User: The target is a helix-turn-helix protein from Algoriphagus antarcticus: MVDLKLITEEDMRLISSRIETLEKKLAELIQEKLSASVDKDFISVKEFIDLIGVSRSTFENMKKEAEPDRFRVDFRKRGRKVFVPYTEVDRFFNQN

The starting nanobody, numbered sequentially along its chain, is: QVQLQESGGGLVQAGGSLRLSCAASGSLLSFLRFGWYRQAPGKQRELVAVIGDTLTHPADSVKGRFTISRDNAKNTVYLQMDSLRPEDTAVYYCNAQHIDSYDENYWGQGTQVTVSS

The predicted pose of the binder on its target:
């Protein structure tokens, strides 16, 4: 005959605590994966300049380029730092 | 004045590998940045990979399969192409640009790469 009282109040407390821990750990892992994916999509100004072969001064002008037929670099700010979408490297080198 | 000469192209079976070389000669070679481009029949020329001072950038279509590198002592740039597919069939061109003068370009004559299925 199976014992109908298989779980105590202490067992329920322990199970609830483990569930909360797992939920917290899962949320942390999801956040880390999302952050890592976003970081892979952007590069620093220093990296961009290294790849395309321009001075920092030229890069600053590229941010401000107003002529529609000239390359204007897209960028994002995170606090005081500027980042460039990874795809801007492809767009720069594939321009006609 | 800069001259670029590609070599290493040819016919290869799908899944195979090739290594392209680009020998650079001329003046001010240390001020150049190099890249590989390709042009398939009926398509526009597209970037394959670029190598900067310390970093490399492969195009998405070849990421994980192609690797660009350079040997400064030999003034030679390489493109290692692994896991080749029929879609990689194209004429491959070496390109060089002066630092901070990116509208001044030097091109090789191209080398044909043909990948059979």
């Amino acid at each position: 005959m199976v014992d109908l009282k298989l779980i105590t109040e202490e067992d329920m407390r322990l199970i609830s605590s483990r569930i909360e821990t797992l939920e917290k750990k899962l949320a942390e892992l999801i956040q880390e994966k999302l952050s890592a994916s976003v970081d892979k999509d952007f590069i620093s100004v220093k990296e961009f300049i290294d790849l395309i072969g321009v001075s920092r001064s030229t890069f600053e002008n590229m941010k401000k380029e107003a002529e529609p037929d000239r390359f204007r670099v897209d960028f994002r700010k995170r606090g005081r730092k500027v980042f460039v979408p990874y795809t801007e490297v492809d767009r720069f080198f594939n321009q006609n | 004045q800069v001259q670029l000469q590609e070599s290493g192209g040819g016919l290869v079976q799908a899944g195979g590998s090739l290594r392209l070389s680009c020998a650079a000669s001329g003046s001010l070679l240390s001020f150049l940045r190099f890249g590989w481009y390709r042009q398939a029949p009926g398509k526009q020329r597209e970037l394959v990979a670029v190598i900067g001072d310390t970093l490399t950038h492969p195009a998405d279509s070849v990421k994980g399969r192609f690797t660009i590198s350079r040997d400064n002592a030999k003034n030679t740039v390489y493109l290692q192409m692994d896991s080749l597919r029929p879609e990689d069939t194209a004429v491959y061109y070496c390109n060089a640009q002066h630092i901070d003068s990116y509208d001044e370009n030097y091109w090789g004559q191209g080398t044909q790469v043909t990948v059979s299925s």

Expert: All structures and binding effects here are computed, not measured.

User: What happens with binder mutations Arg33 to Tyr, Val50 to Leu, Gly52 to Phe and Tyr102 to Phe?

Expert: The candidate is predicted to be strongly deleterious, so the starting design remains the parent. In the parent, CDR1 Arg33 hydrogen-bonds to the backbone of target Leu51 and joins CDR2 Val50 against target Phe93. Binder Gly52 grazes target Asp50, while CDR3 Tyr102 rests on target Val54 and Phe92. The candidate has no reliable pose, so lost bonding or crowding is only a possible cause.

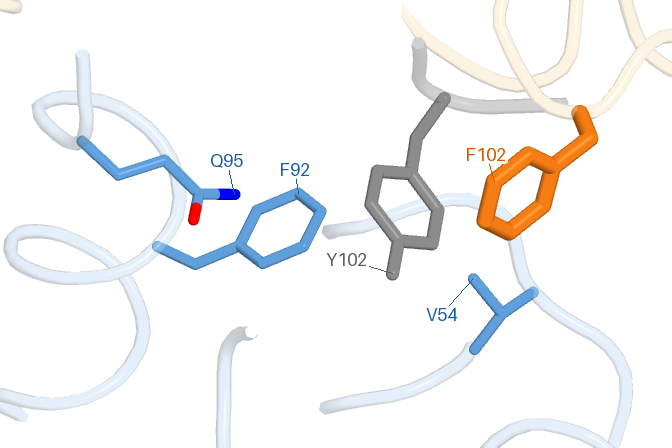
Tyr102 to Phe is overlaid on the parent's pose, with the old side chain gray, the new one orange, and target Val54, Phe92 and Gln95 blue. These views use one predicted model apiece and draw its polar contacts as dashes; some don't hold up in repeat predictions, and the text doesn't count them.

User: What about Leu55 to Tyr, Thr56 to Asn, Gln97 to Tyr and Asp100 to Leu?

Expert: Predicted affinity decreases sharply. The parent's Leu55, in CDR2, lies against target Glu47, Asp50 and Leu51, and its Asp100, in CDR3, hydrogen-bonds to target Ser55 and Thr58. A leucine side chain cannot make those bonds, which may be one reason no clear pose emerges.

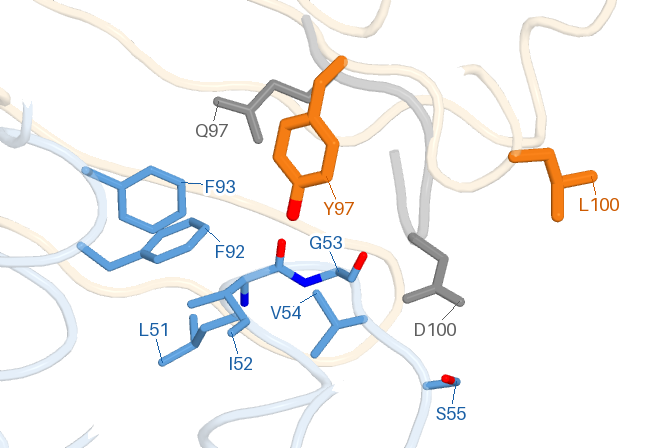
Asp100 to Leu and Gln97 to Tyr are overlaid near target Ser55, Phe92 and Phe93.

User: And Thr54 to Arg, His57 to Asn, Pro58 to Met and Asp100 to Ile?

Expert: This set is computed to be highly unfavorable and cannot be placed with confidence. Beyond replacing binder Asp100, it alters two hydrogen-bonding CDR2 residues: Thr54, bonded to target Asp50, and His57, bonded to target Tyr86 and Asp90. Disturbing several polar anchors together may be too costly.

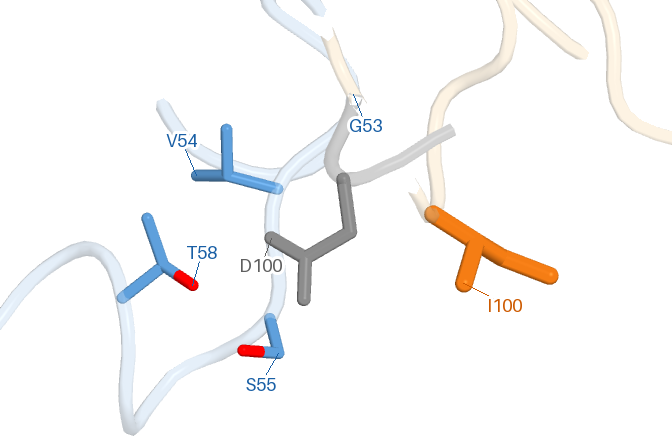
Asp100 to Ile is overlaid beside target Ser55 and Thr58.

User: What does Gln97 to Phe do?

Expert: It is predicted to be beneficial, and this candidate becomes the parent. The CDR3 glutamine only brushes target Phe92 and Phe93, whereas phenylalanine packs against target Phe93. An aromatic ring probably suits this nonpolar patch better than an amide.

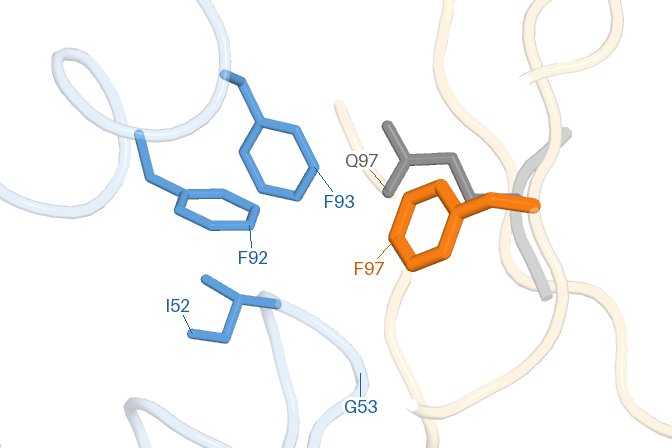
Gln97 to Phe is shown with target Phe92 and Phe93.

User: How about Gly52 to Ser, Asp53 to Ser, Leu55 to Glu and Ile99 to Trp?

Expert: They are strongly disfavored by the calculation, with no dependable pose. The backbones of the parent's Asp53 and Leu55 hydrogen-bond to target Asp50, and its Ile99 skims target Gly53. Glutamate at binder position 55 would face target Glu47 and Asp50, so charge repulsion may contribute.

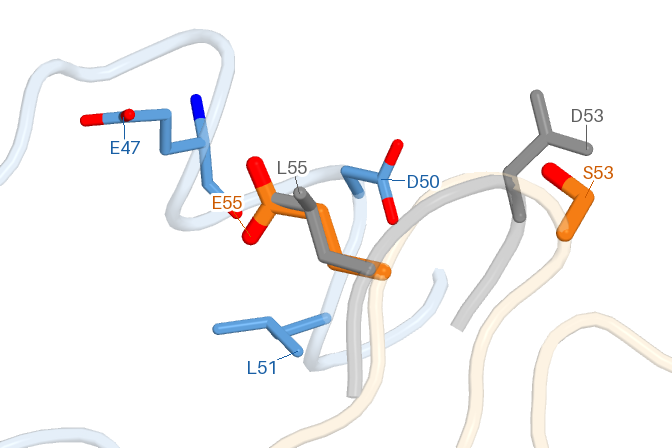
Leu55 to Glu and Asp53 to Ser are overlaid near target Glu47, Asp50 and Leu51.

User: And Gly52 to Leu, Asp53 to Ser, Thr54 to Ser and Asp100 to Ser?

Expert: The candidate is predicted to bind far more weakly. Its placement is uncertain, but leucine might crowd target Asp50 and Leu51, and a short, uncharged serine might not reproduce binder Asp100's hydrogen bonds.

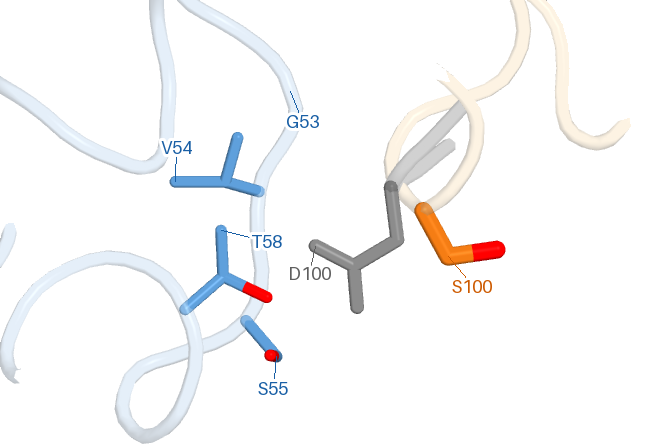
Asp100 to Ser is overlaid beside target Gly53, Val54, Ser55 and Thr58.

User: What comes of Thr56 to Phe?

Expert: Predicted affinity decreases, so the parent stays. The CDR2 threonine hardly reaches target Leu51 and Tyr86, while phenylalanine contacts target Ser35, Ala36 and Ser37. However, the pose shifts, and hydrogen bonds to target Phe93, Asn94 and Asp50 disappear. The new packing apparently fails to repay those losses.

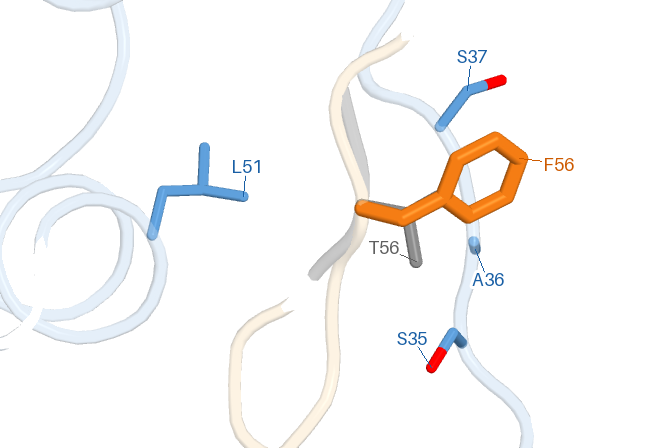
Thr56 to Phe appears near target Ser35, Ala36 and Ser37, with the parent laid onto the new pose.

User: What about Val50 to Pro, Leu55 to Val, Ala59 to Ser and Phe97 to Glu?

Expert: The combination is computed to be very unfavorable, and no convincing pose results. Binder Val50 and Phe97 both lean on target Phe93 in the parent. Glutamate would bring charge to that nonpolar contact, and proline could distort the binder's strand.

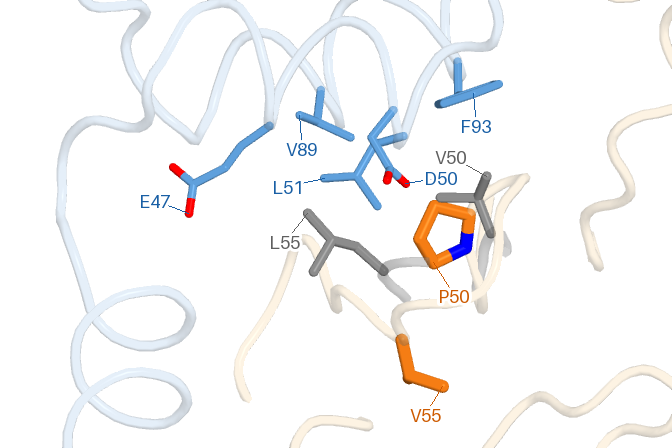
Leu55 to Val and Val50 to Pro are overlaid near target Leu51 and Phe93.

User: And Val50 to Ala, Gly52 to Arg, Thr54 to Asn and Leu55 to Ala?

Expert: These CDR2 mutations are predicted to be severely deleterious. With no trustworthy pose, the reasons are tentative: the alanines offer less surface to target Phe93 and Leu51, and arginine may not fit where glycine sits.

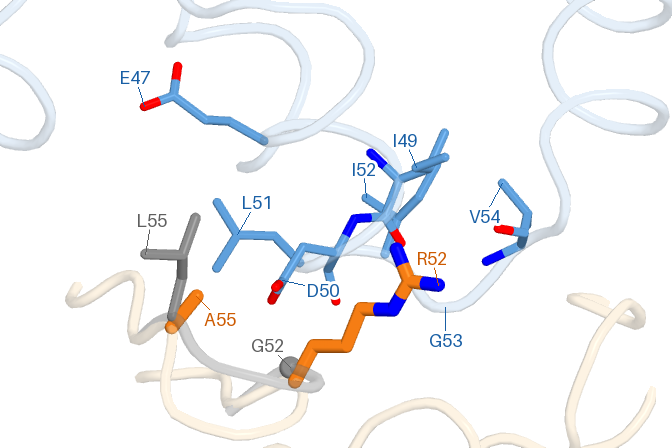
Gly52 to Arg and Leu55 to Ala are overlaid beside target Glu47, Asp50 and Leu51.

User: What does Gly52 to Ser do alone?

Expert: It is predicted to be neutral and is not kept. Serine hydrogen-bonds to target Asp50, which glycine merely grazes, and binder Arg33 gains a salt bridge to the same residue. Binder Asp53 loses its backbone bonds there, however, so gains and losses seem to cancel.

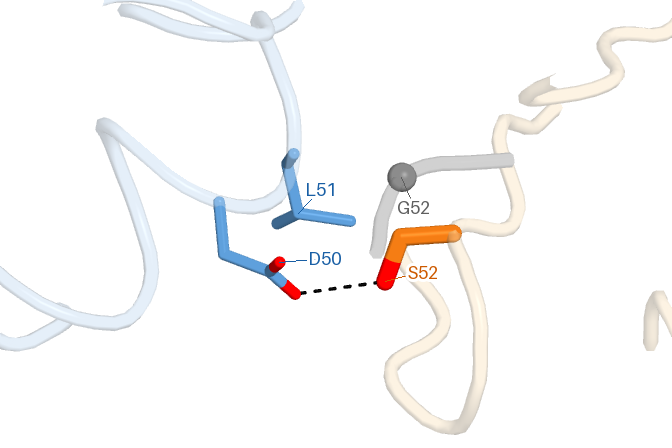
Gly52 to Ser is shown with target Asp50 and Leu51.

User: How about Gly52 to Asp, Thr54 to Met, Leu55 to Glu and Asp100 to Arg?

Expert: Predicted affinity decreases greatly, leaving the pose unresolved. Two new carboxylates would approach target Asp50 just as binder Thr54's hydroxyl is removed, and the charge facing target Ser55 and Thr58 is reversed. Any of these could contribute.

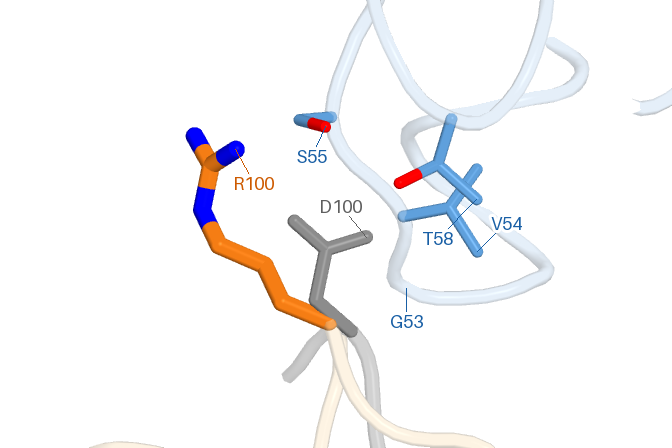
Asp100 to Arg is overlaid near target Ser55 and Thr58.

User: And Val50 to Ser, Leu55 to Phe, Ala59 to Asp and Tyr102 to His?

Expert: This candidate is heavily disfavored by the calculation and lacks a credible pose. Serine may be too small and polar for target Phe93, and aspartate may repel target Asp90, which binder Ala59 lightly touches. Histidine could also weaken the tyrosine's former contacts with target Val54, Met62 and Phe92.

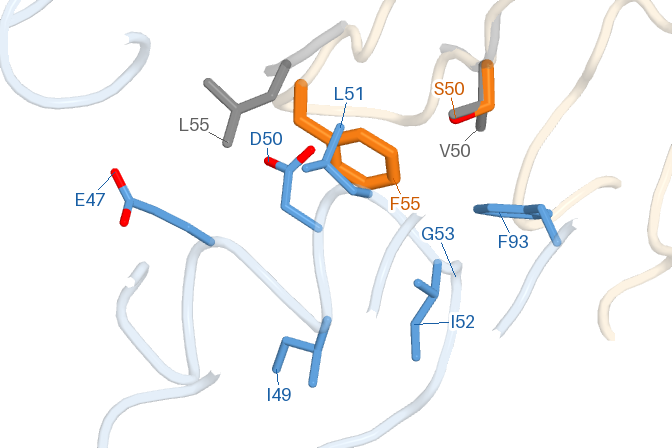
Leu55 to Phe and Val50 to Ser are overlaid beside target Glu47, Leu51 and Phe93.

User: What about His57 to Asp, Phe97 to Arg, Asp100 to Val and Tyr102 to Glu?

Expert: The nanobody is predicted to bind much more weakly, with no settled pose. The parent's His57 nestles among target Leu51, Tyr86 and Val89 and bonds to target Asp90, which an aspartate would probably repel. Two aromatic CDR3 contacts also give way to charged residues, so no single cause stands out.

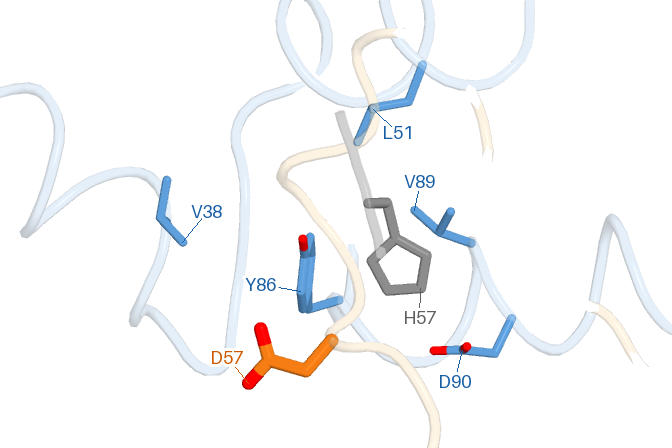
His57 to Asp is overlaid among target Leu51, Tyr86, Val89 and Asp90.

User: And Val50 to Ile, Gly52 to Ser, Thr54 to Glu and Ile99 to Asn?

Expert: Predicted affinity increases, and all four pass into the new parent. Isoleucine keeps the contact with target Phe93, and asparagine sits more closely against target Gly53. Serine bonds to target Asp50, while glutamate gives up threonine's bonds to it. Binder Pro58 and Asp60 also gain contacts with target Tyr86. Since the serine alone is predicted to be neutral, the benefit presumably involves the other mutations.

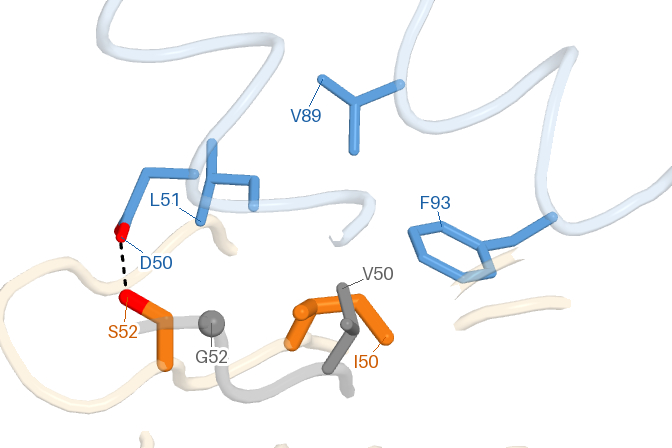
Val50 to Ile and Gly52 to Ser are shown with target Asp50, Leu51 and Phe93.

User: What happens with Ile50 to Val, Pro58 to Tyr, His98 to Arg and Asn99 to Ser?

Expert: They are computed to be strongly unfavorable and are dropped. Valine still meets target Phe93, but tyrosine loses proline's backbone bond to target Tyr86, and serine leaves target Gly53. Binder Asp60 also loses target Tyr86 and Thr87, while binder position 98 has no steady contact either way. Loosening around target Tyr86 may be part of the cost.

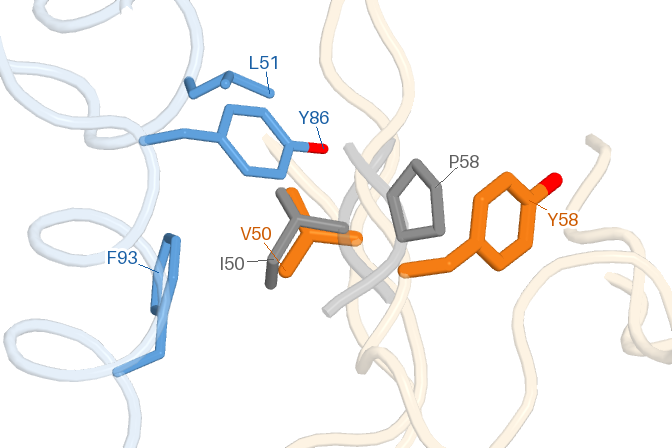
Ile50 to Val and Pro58 to Tyr appear with target Leu51, Tyr86 and Phe93.

User: How about Leu32 to Pro, Asp53 to Arg, Leu55 to Phe and Tyr102 to Pro?

Expert: This candidate is favored by the calculation and becomes the parent. Phenylalanine keeps leucine's partners and also reaches target Lys46, which gains a salt bridge with binder Glu54. Arginine only brushes target Asp50, though its charge may suit that acidic area. Neither proline makes a lasting contact, so contacts do not explain their role, and no mutation earns the credit alone.

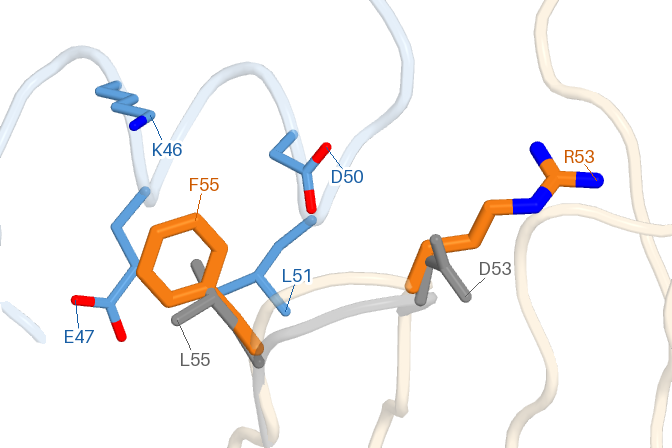
Leu55 to Phe and Asp53 to Arg are shown with target Lys46, Glu47, Asp50 and Leu51.

User: What does Ile50 to Val do alone?

Expert: The change is predicted to be neutral, and the parent keeps isoleucine. Valine loses target Leu51 but retains target Phe93, which binder Tyr37 now also contacts. This suggests that the earlier loss involving Ile50 to Val depends on the accompanying mutations.

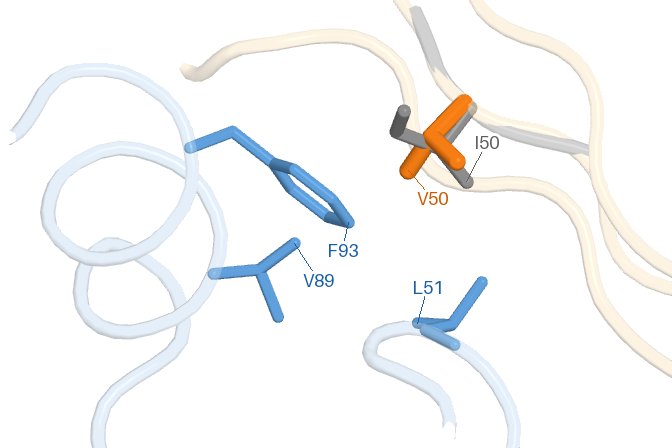
Ile50 to Val is shown with target Leu51, Val89 and Phe93.

User: Which design is best overall?

Expert: The current parent, which is predicted to bind far more tightly than the start and has a confidently modelled interface: QVQLQESGGGLVQAGGSLRLSCAASGSLLSFPRFGWYRQAPGKQRELVAIISREFTHPADSVKGRFTISRDNAKNTVYLQMDSLRPEDTAVYYCNAFHNDSPDENYWGQGTQVTVSS

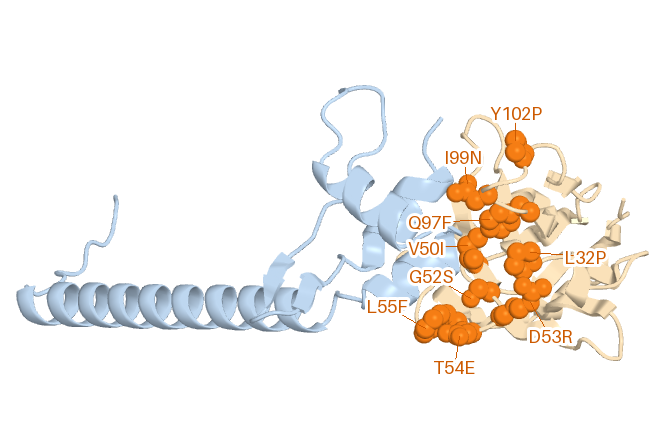
The whole complex shows the target in pale blue and the binder in pale orange, with mutated side chains as orange spheres.

User: What does this target want from a binder?

Expert: The predictions favor nonpolar side chains around target Phe93: binder Leu47, isoleucine or valine at 50, and phenylalanine at 97, the only mutation computed to help on its own.

Along target Lys46 to Gly53, they favor binder Arg33 bonding to the backbone, a small residue at binder position 52, and leucine or phenylalanine at 55. Binder Glu54 is accommodated near target Asp50 and can pair with target Lys46. Around target Tyr86 and Asp90, they favor keeping binder His57, Pro58 and framework Asp60, with binder Lys63 forming a salt bridge to target Asp41.

They disfavor phenylalanine at binder position 56, and combinations that put bulk at 52, acids at 55, 57 or 59, or charge at 97. Every candidate replacing binder Asp100 is also disfavored, although that residue is not among the final contacts. Apart from position 56, these cautions rest on grouped mutations, so each is tentative.